# An antibody Fv against the helix and strand edges of SULAZ_0402

The surface this antibody covers on the UPF0102 protein SULAZ_0402 centers on a helix near the N-terminus, where charged side chains alternate with hydrophobic ones. The heavy chain lies along that helix and reaches a nearby loop, while the light chain extends onto the strand that follows the helix.

Target sequence: MNKREKGKKNEDLAVEFLKSKGYNILQRNFYTRSGEIDIVALKDDTVVFVEVRSLSKCYFGLPQESINKTKIKKIVKAAQQFLYKYNLTGKNVRFDVVAIFQDSITHIENAFTLDYL

Starting Fv: VH: DVQLQESGPSLVKPSQTLSLTCSVTGDSRRINQLSWIRKFPGNRLEYMGFVNSEGSTSYNPSLKSRISITRDTSKNQYYLDLNSVTTEDTATYYCANGLGAYWGQGTLVTVSA VL: DIVLTQSPATLSVTPGNSVSLSCRASQSVFSDLHWYQQKSHESPRLLIKYANELESGIPSRFSGSGSGTDFTLSINSVETEDFGMYFCQQGFSNHYTFGGGTKLEIK

Predicted structure:
């Protein structure tokens, strides 16, 4: 399985996982000039922006595997554009990570905050 | 891969409970949500409800007083119970995974006196 | 319930021509709209997920577009095996609903 096919498989797994947990999927692969969002979801009136990550090792929850600040800024900018586009700027917002290792899924809620805005 | 198969009676009398089983074979970890769908004569599809991996259910409001969807994860089986059936419940019943990538073959259930 | 209205109810086409099938939702479902094909005596088959994502193993002559309330399934150069019923389905609410279907038949 090549890298593109594995990436698509992992995104499909993440979507199936989130729906099974009661999330509504609003958009997949939202692109802007400033950045991209892998999955945009809705749970309990909160708009959840999800980054899907494929892990090469079993480093679940380790702080040193955090997303770098430049990537976070791009994600936040894309999220703001999504909120404007769909008139959701009044909603609560959350940023999550779904980490996948050999089809095993770890969902990290509130992986980073709006402090990076 | 995952395979789904419906089983149960093909004939049920009015006022009785319709009970069906969906058996899952293959990689059952791919089933995060199991749904029941029925097809009426005349090609109308109706989503009946689902049970998710946490055991939570969601039911079609028109069926909510009569429907129960349950699971036995140790047997990889899912169950549909529909109480107080009438002839209007005659349909082909399907189980499917959440996005409908996998469907059972369907089982025709006739409700008749 | 979110009502999905499919049009036309029946579409007659000569193989080789292209067609478009419409699905309209009573309220926004964003992109959580999916397309299925069902041939006689078969189970439904997923064609398009999330409005425009082609399911693995589905021919590229199938495509989907739209968001919000208006969605289209397009079949470029219809083949004889494409005849049958087509349904849209929304997964946005916890009460998934199907459209009434479009029958694609040979002209």
């Amino acid at each position: 399985m090549n890298k593109r096919e594995k990436g698509k498989k992992n995104e499909d797994l993440a979507v199936e996982f989130l729906k099974s947990k009661g999330y509504n999927i609003l958009q997949r692969n939202f692109y802007t000039r400033s950045g991209e969002i892998d999955i945009v979801a809705l749970k309990d009136d909160t708009v959840v922006f999800v980054e899907v990550r494929s892990l090469s090792k079993c480093y679940f929850g380790l702080p040193q595997e955090s997303i770098n600040k430049t990537k976070i800024k791009k994600i936040v900018k894309a999220a703001q554009q999504f909120l404007y586009k769909y008139n959701l700027t009044g909603k609560n917002v959350r940023f999550d990570v779904v980490a996948i290792f050999q089809d095993s899924i770890t969902h990290i809620e509130n992986a980073f905050t709006l402090d990076y805005l | 891969d995952v395979q789904l198969q419906e089983s149960g009676p093909s004939l049920v009398k009015p006022s009785q409970t319709l009970s069906l089983t969906c058996s899952v074979t293959g990689d059952s970890r791919r089933i995060n949500q199991l749904s029941w769908i029925r097809k009426f004569p005349g090609n109308r599809l109706e989503y009946m409800g689902f049970v998710n991996s946490e055991g939570s259910t969601s039911y079609n409001p028109s069926l909510k007083s009569r429907i129960s969807i349950t699971r036995d994860t140790s047997k990889n089986q899912y169950y549909l119970d529909l109480n107080s059936v009438t002839t209007e419940d005659t349909a082909t019943y399907y189980c499917a995974n959440g996005l409908g990538a996998y469907w059972g073959q369907g089982t025709l259930v006739t409700v008749s006196a | 319930d979110i009502v999905l209205t499919q049009s036309p109810a029946t579409l007659s086409v000569t193989p080789g021509n292209s067609v478009s099938l419409s699905c309209r939702a009573s309220q926004s479902v964003f992109s959580d709209l999916h397309w299925y094909q069902q041939k006689s005596h078969e189970s439904p088959r997923l064609l398009i997920k999330y409005a425009n994502e082609l399911e693995s193993g589905i021919p590229s002559r199938f495509s989907g577009s739209g968001s919000g309330t208006d969605f289209t399934l397009s079949i470029n150069s219809v083949e004889t095996e494409d005849f049958g019923m087509y349904f849209c389905q929304q997964g946005f609410s916890n009460h998934y609903t199907f459209g009434g279907g479009t029958k694609l038949e040979i002209k």

The structures and every change in binding described here are computational predictions, unconfirmed by measurement. Numbering is sequential along each chain and follows no antibody scheme. Antibody residues are labeled heavy or light, and all others belong to the target. Each mutant is made from and compared with the incumbent, the best design so far.

## The helix and its flanks

The first mutant combines heavy Asn32Asp and heavy Asn52Gln. Heavy Asn32, in CDR-H1, rests against the target's Glu16 and Ser20, while heavy Asn52, in CDR-H2, touches Ser20 and hydrogen-bonds to its backbone. The predicted change in binding is a large decrease. No reliable pose emerges, so we can only guess at the cause: aspartate may repel Glu16, or the longer glutamine may overshoot its hydrogen bond.

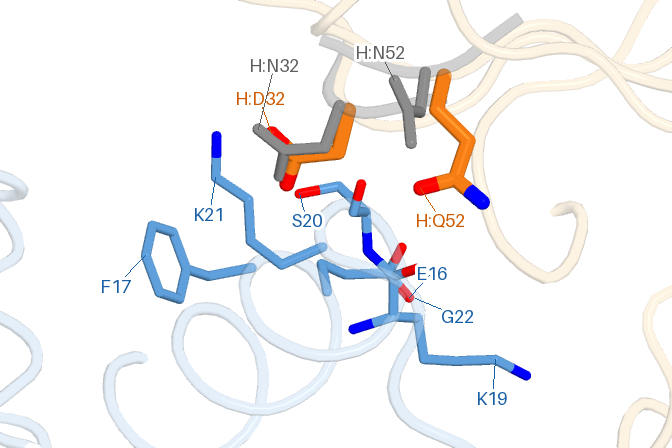
Heavy Asn32Asp and Asn52Gln near Glu16 and Ser20, with old side chains in gray, new ones in orange and target residues in blue. Each close-up shows one of several predicted models, with close polar atoms joined by dashes; the discussion ignores those that don't recur across predictions.

Next come heavy Arg30Asn and light Lys49His. Heavy Arg30 forms a salt bridge with Asp103, close to the like-charged Lys9. Light Lys49, a framework residue, pairs with Asp12 near Lys8 and Arg28. Against the incumbent, this mutant is predicted to bind far more weakly. Its placement is uncertain, and giving up positive charge opposite both aspartates is a plausible explanation.

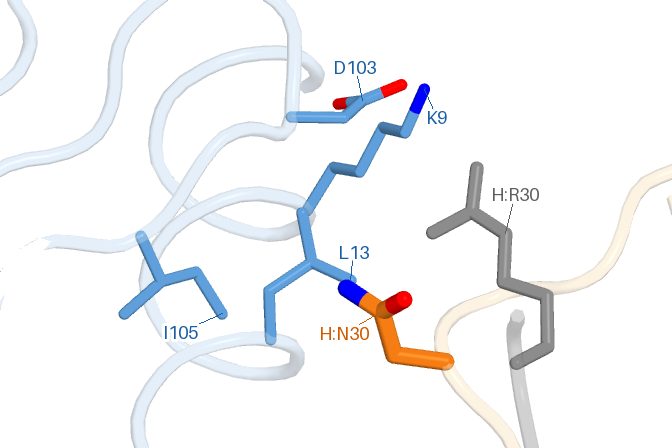
Heavy Arg30Asn with the target's Lys9, Leu13 and Asp103.

Heavy Gln33Ile changes a CDR-H1 residue that only grazes Lys19. The modelled interaction is greatly strengthened, and this mutant becomes the incumbent. Isoleucine settles against Glu16 and Ser20, although light Phe30 loses contact with Tyr86. A branched hydrocarbon probably suits this spot because even polar residues offer carbon surfaces to pack against.

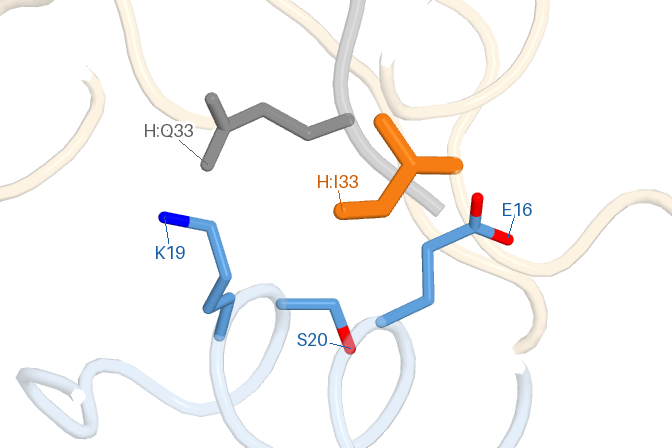
Heavy Gln33Ile beside the target's Glu16, Lys19 and Ser20.

Heavy Asn52Tyr is paired with light Tyr50Asn. The asparagine holds the backbone of Ser20, and the CDR-L2 tyrosine lies across Val15, Ile25 and Arg28. The calculations indicate that the pair strongly disfavors complex formation. There is no trustworthy pose to inspect. Both mutants that enlarge heavy Asn52 fare badly, which hints at limited room, but each carries a second mutation.

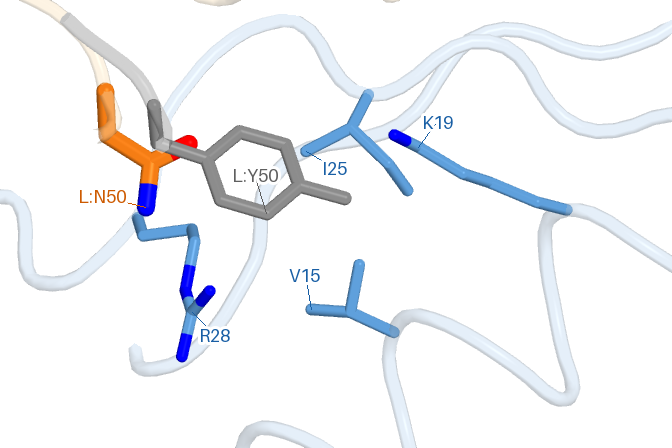
Light Tyr50Asn with the target's Val15, Ile25 and Arg28.

## CDR-H1 along the helix

Heavy Arg29Asn and heavy Asn32Thr alter an arginine that brushes Gln102, Asp103 and Ser104, and an asparagine now resting on Glu16. Predicted affinity holds about steady, and the incumbent stays. The new asparagine skims Asp103, threonine touches Glu16 and Phe17, and light Tyr50 gains a hydrogen bond to Lys19. The arginine's glancing contacts apparently contribute little, unless the other changes offset their loss.

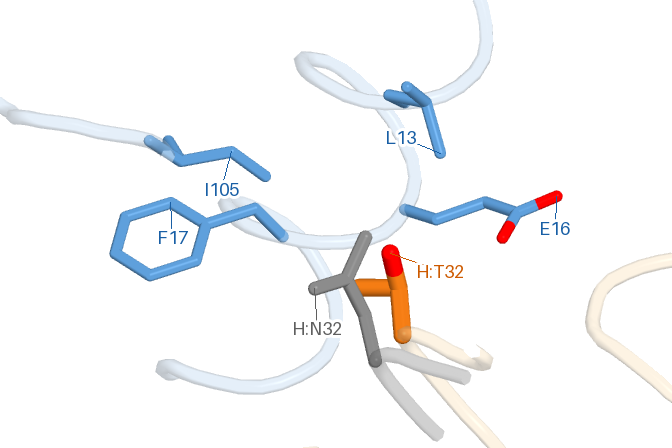
Heavy Asn32Thr near the target's Leu13, Glu16 and Phe17.

Heavy Arg30Asn returns, this time with heavy Ile33Pro, changing the partner of Asp103 and the residue lying on Glu16 and Ser20. The resulting Fv is expected to grip about as firmly as the incumbent, and is not kept. The salt bridge disappears and proline retains only Ser20, but heavy Leu99 gains packing on Glu16 and light Tyr50 hydrogen-bonds to it. The Asp103 bridge thus seems dispensable here, shifting suspicion for the earlier loss toward light Lys49His, though the backgrounds differ.

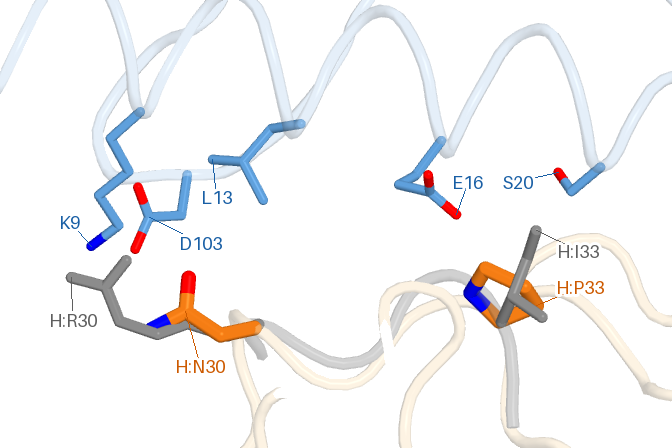
Heavy Arg30Asn and Ile33Pro with the target's Lys9, Glu16, Ser20 and Asp103.

## The strand edge and CDR-H3

Light Ser31Arg and light Tyr50Gly replace a CDR-L1 serine that scarcely reaches Leu26 and the tyrosine covering Val15, Ile25 and Arg28. The computed change in binding is an increase, and both mutations enter the incumbent. The arginine makes a backbone-to-backbone hydrogen bond with Leu26 and packs on Gln27, despite nearby Lys85. Glycine makes no lasting contact, yet heavy Asn97 and the heavy Leu99 backbone now hydrogen-bond to Glu16. Removing the ring may let the Fv seat better, though neither mutation can be credited alone.

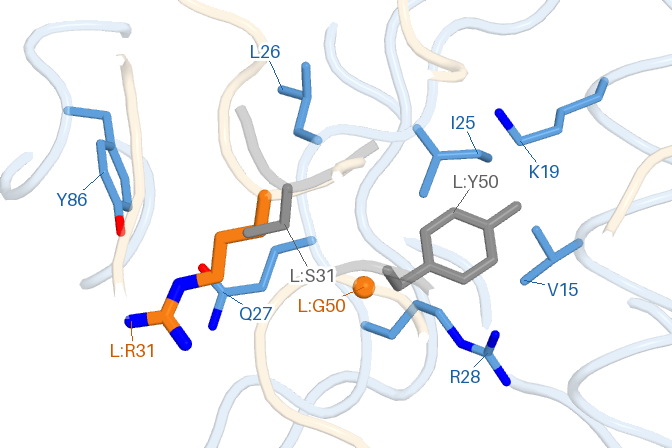
Light Ser31Arg and Tyr50Gly with the target's Val15, Ile25, Leu26, Gln27 and Arg28.

Heavy Leu99Glu changes the CDR-H3 residue that nestles against Asp12, Glu16 and Lys19, with its backbone bonded to Glu16. This mutant is predicted to bind far more weakly than the incumbent. It has no dependable pose, but the chemistry suggests a reason: a carboxylate between Asp12 and Glu16 would face repulsion while surrendering leucine's hydrophobic packing.

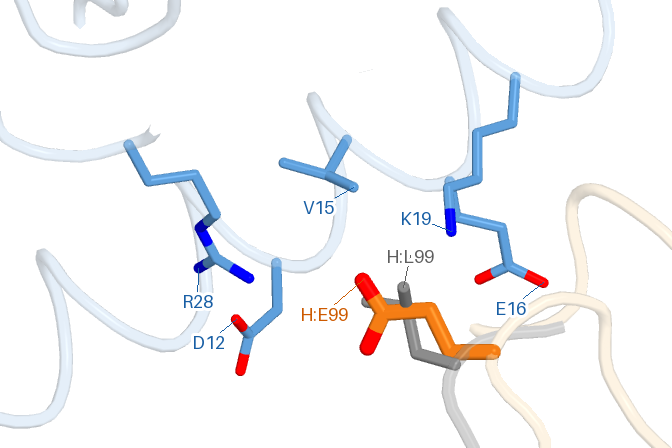
Heavy Leu99Glu among the target's Asp12, Glu16 and Lys19.

## The second CDR loops and the light-chain contacts

Heavy Ser53Phe and light Gly50Tyr put rings at two positions that have no steady contact with the target. The modelled interaction is weakened. Phenylalanine meets Phe17 and Lys21, and the restored tyrosine meets Val15 and Arg28. However, heavy Asn32 and heavy Asn97 lose their hydrogen bonds to Glu16, and heavy Arg29 loses its bond to the Gln102 backbone. Added bulk may be displacing more useful contacts.

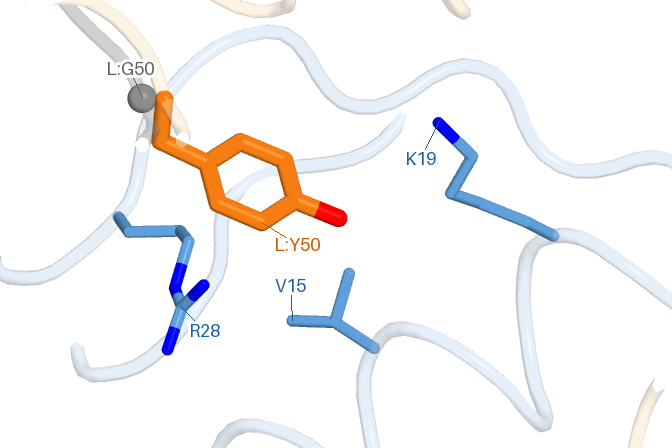
Light Gly50Tyr with the target's Val15, Lys19 and Arg28.

Light Lys49Trp replaces the lysine that packs against Asp12 and Arg28 and forms a salt bridge with the former. By calculation, the mutation disfavors complex formation. Tryptophan lies on Lys8, Lys9 and Asp12, and the Fv adopts a different pose. Taken with the histidine mutant, this suggests that a flexible positive side chain at Asp12 helps position the antibody.

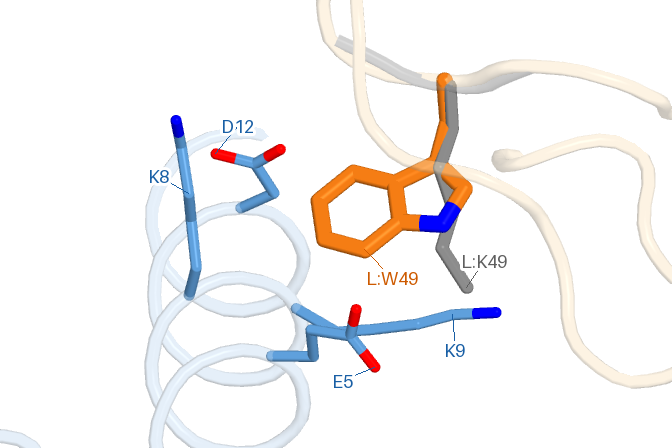
Light Lys49Trp near the target's Lys8, Lys9 and Asp12, with the old binder overlaid on the new pose.

Light Phe30Ile and light Phe92Ile exchange two aromatics that rest on Leu26. Light Phe92, in CDR-L3, also touches Asn24 and bonds to it through its backbone. Predicted affinity declines sharply, and no convincing pose is found. Since isoleucine is also hydrophobic, the reach or flat shape of at least one ring probably matters.

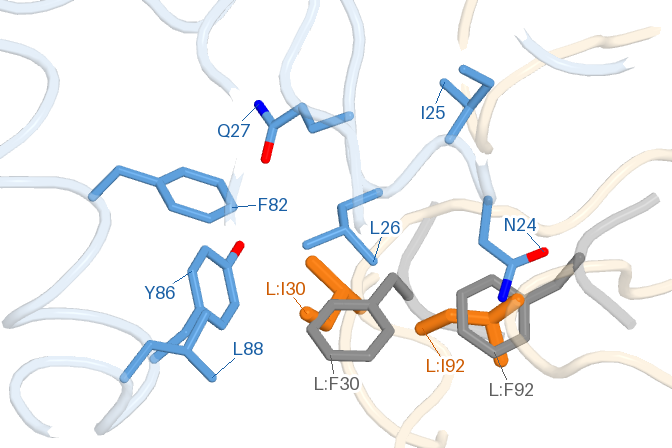
Light Phe30Ile and Phe92Ile around the target's Asn24, Leu26 and Tyr86.

## The patch around Leu13, Glu16 and Phe17

Heavy Asn32Tyr enlarges a residue that now touches Glu16 and Phe17 and makes a backbone hydrogen bond to Glu16. The mutant is expected to hold the target about as firmly as the incumbent, which stays. Tyrosine spreads over Glu16, Phe17, Ser20 and Ile105, and heavy Arg30 gains a hydrogen bond to Asn10. But the backbone bonds to Glu16 from heavy positions 32, 98 and 99 vanish, so gains and losses seem to cancel.

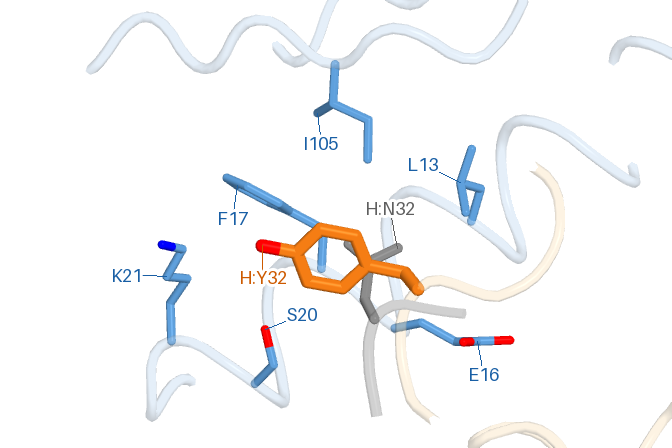
Heavy Asn32Tyr with the target's Glu16, Phe17, Ser20 and Ile105.

Heavy Asn32Ile changes the same asparagine, alongside heavy Glu54Asp, which shortens a CDR-H2 residue salt-bridged to Lys21. The predicted change in binding is an increase, and the pair is carried forward. Isoleucine packs on Leu13, Glu16 and Phe17 while keeping the backbone bond, and the aspartate has no persistent contact. Better hydrophobic packing is the likely source of the gain, although the two mutations are not tested separately.

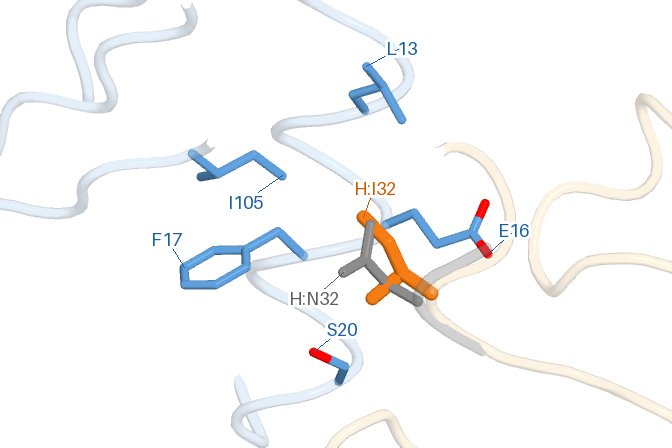
Heavy Asn32Ile beside the target's Leu13, Glu16 and Phe17.

Heavy Ile32Asp puts a charge in place of that isoleucine on Leu13, Glu16 and Phe17. Compared with the incumbent, it is predicted to bind more weakly. Aspartate keeps the backbone bond and the contact with Glu16 but loses Leu13 and Phe17. Heavy Gly98 also releases Glu16, and heavy Arg29 no longer packs on Asp103. An acid appears poorly matched to a hydrophobic patch bordered by glutamate.

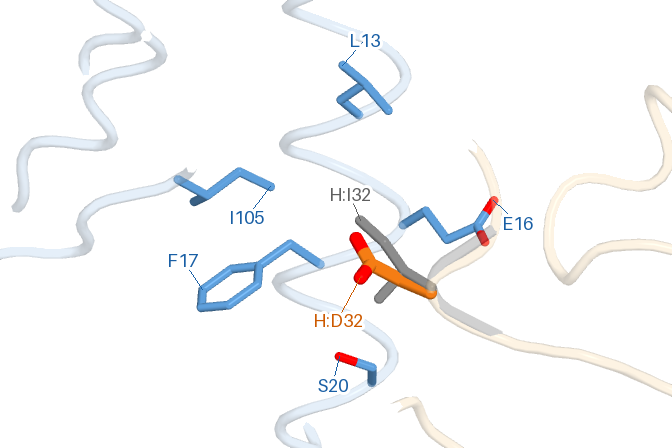
Heavy Ile32Asp with the target's Leu13, Glu16 and Phe17.

Heavy Ile32Ser and light Asp32Leu change the same isoleucine and the CDR-L1 aspartate that forms a salt bridge with Lys19. The modelled interaction is greatly weakened, with no reliable pose. Serine likely covers too little of the patch, and leucine cannot balance the charge of Lys19, but their separate effects are unknown.

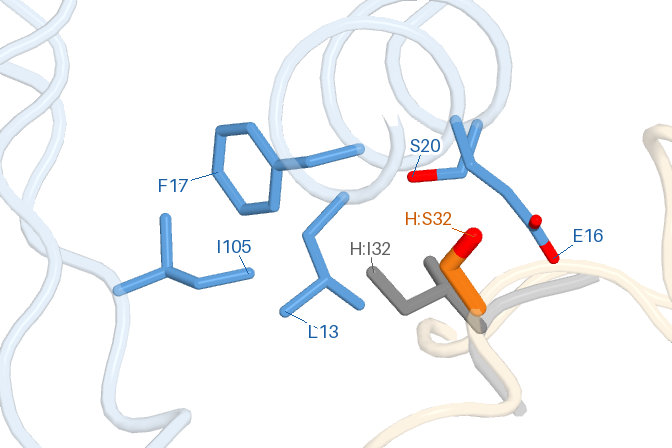
Heavy Ile32Ser near the target's Leu13, Glu16 and Phe17, with the mutant overlaid on the earlier design's pose.

## What this surface asks of a binder

The best design carries heavy Asn32Ile, Gln33Ile and Glu54Asp with light Ser31Arg and Tyr50Gly. It is predicted to bind far better than the starting Fv, through a confidently modelled interface.

Final Fv: VH: DVQLQESGPSLVKPSQTLSLTCSVTGDSRRIIILSWIRKFPGNRLEYMGFVNSDGSTSYNPSLKSRISITRDTSKNQYYLDLNSVTTEDTATYYCANGLGAYWGQGTLVTVSA VL: DIVLTQSPATLSVTPGNSVSLSCRASQSVFRDLHWYQQKSHESPRLLIKGANELESGIPSRFSGSGSGTDFTLSINSVETEDFGMYFCQQGFSNHYTFGGGTKLEIK

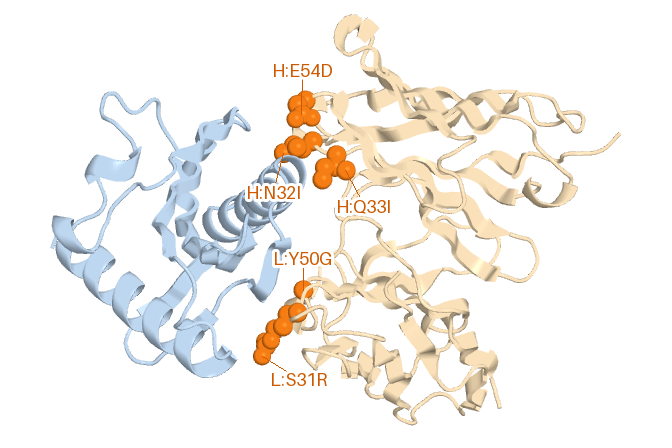
The final complex, with the target in pale blue, the antibody in pale orange and side chains that differ from the start as orange spheres.

The predictions favor hydrophobic side chains of moderate size along the helix: isoleucine at heavy 32 and 33 and leucine at heavy 99. These surround Glu16, which takes hydrogen bonds from heavy Asn97 and the backbones of heavy 32, 33 and 98. Heavy 33 has the clearest single-mutation gain, though proline is tolerated there in one pairing.

Around this core, they favor lysine at light 49 for Asp12. With less certainty, because the evidence comes from paired mutations, they favor aspartate at light 32 for Lys19, asparagine at heavy 52 beside Ser20, phenylalanines at light 30 and 92 over Leu26, and arginine at light 31 together with glycine at light 50. The outlying salt bridges to Asp103 and Lys21 look negotiable.

The modelled results argue against acids at heavy 32 or 99, an aromatic at light 49, and extra bulk that gains contacts at the cost of the hydrogen bonds to Glu16.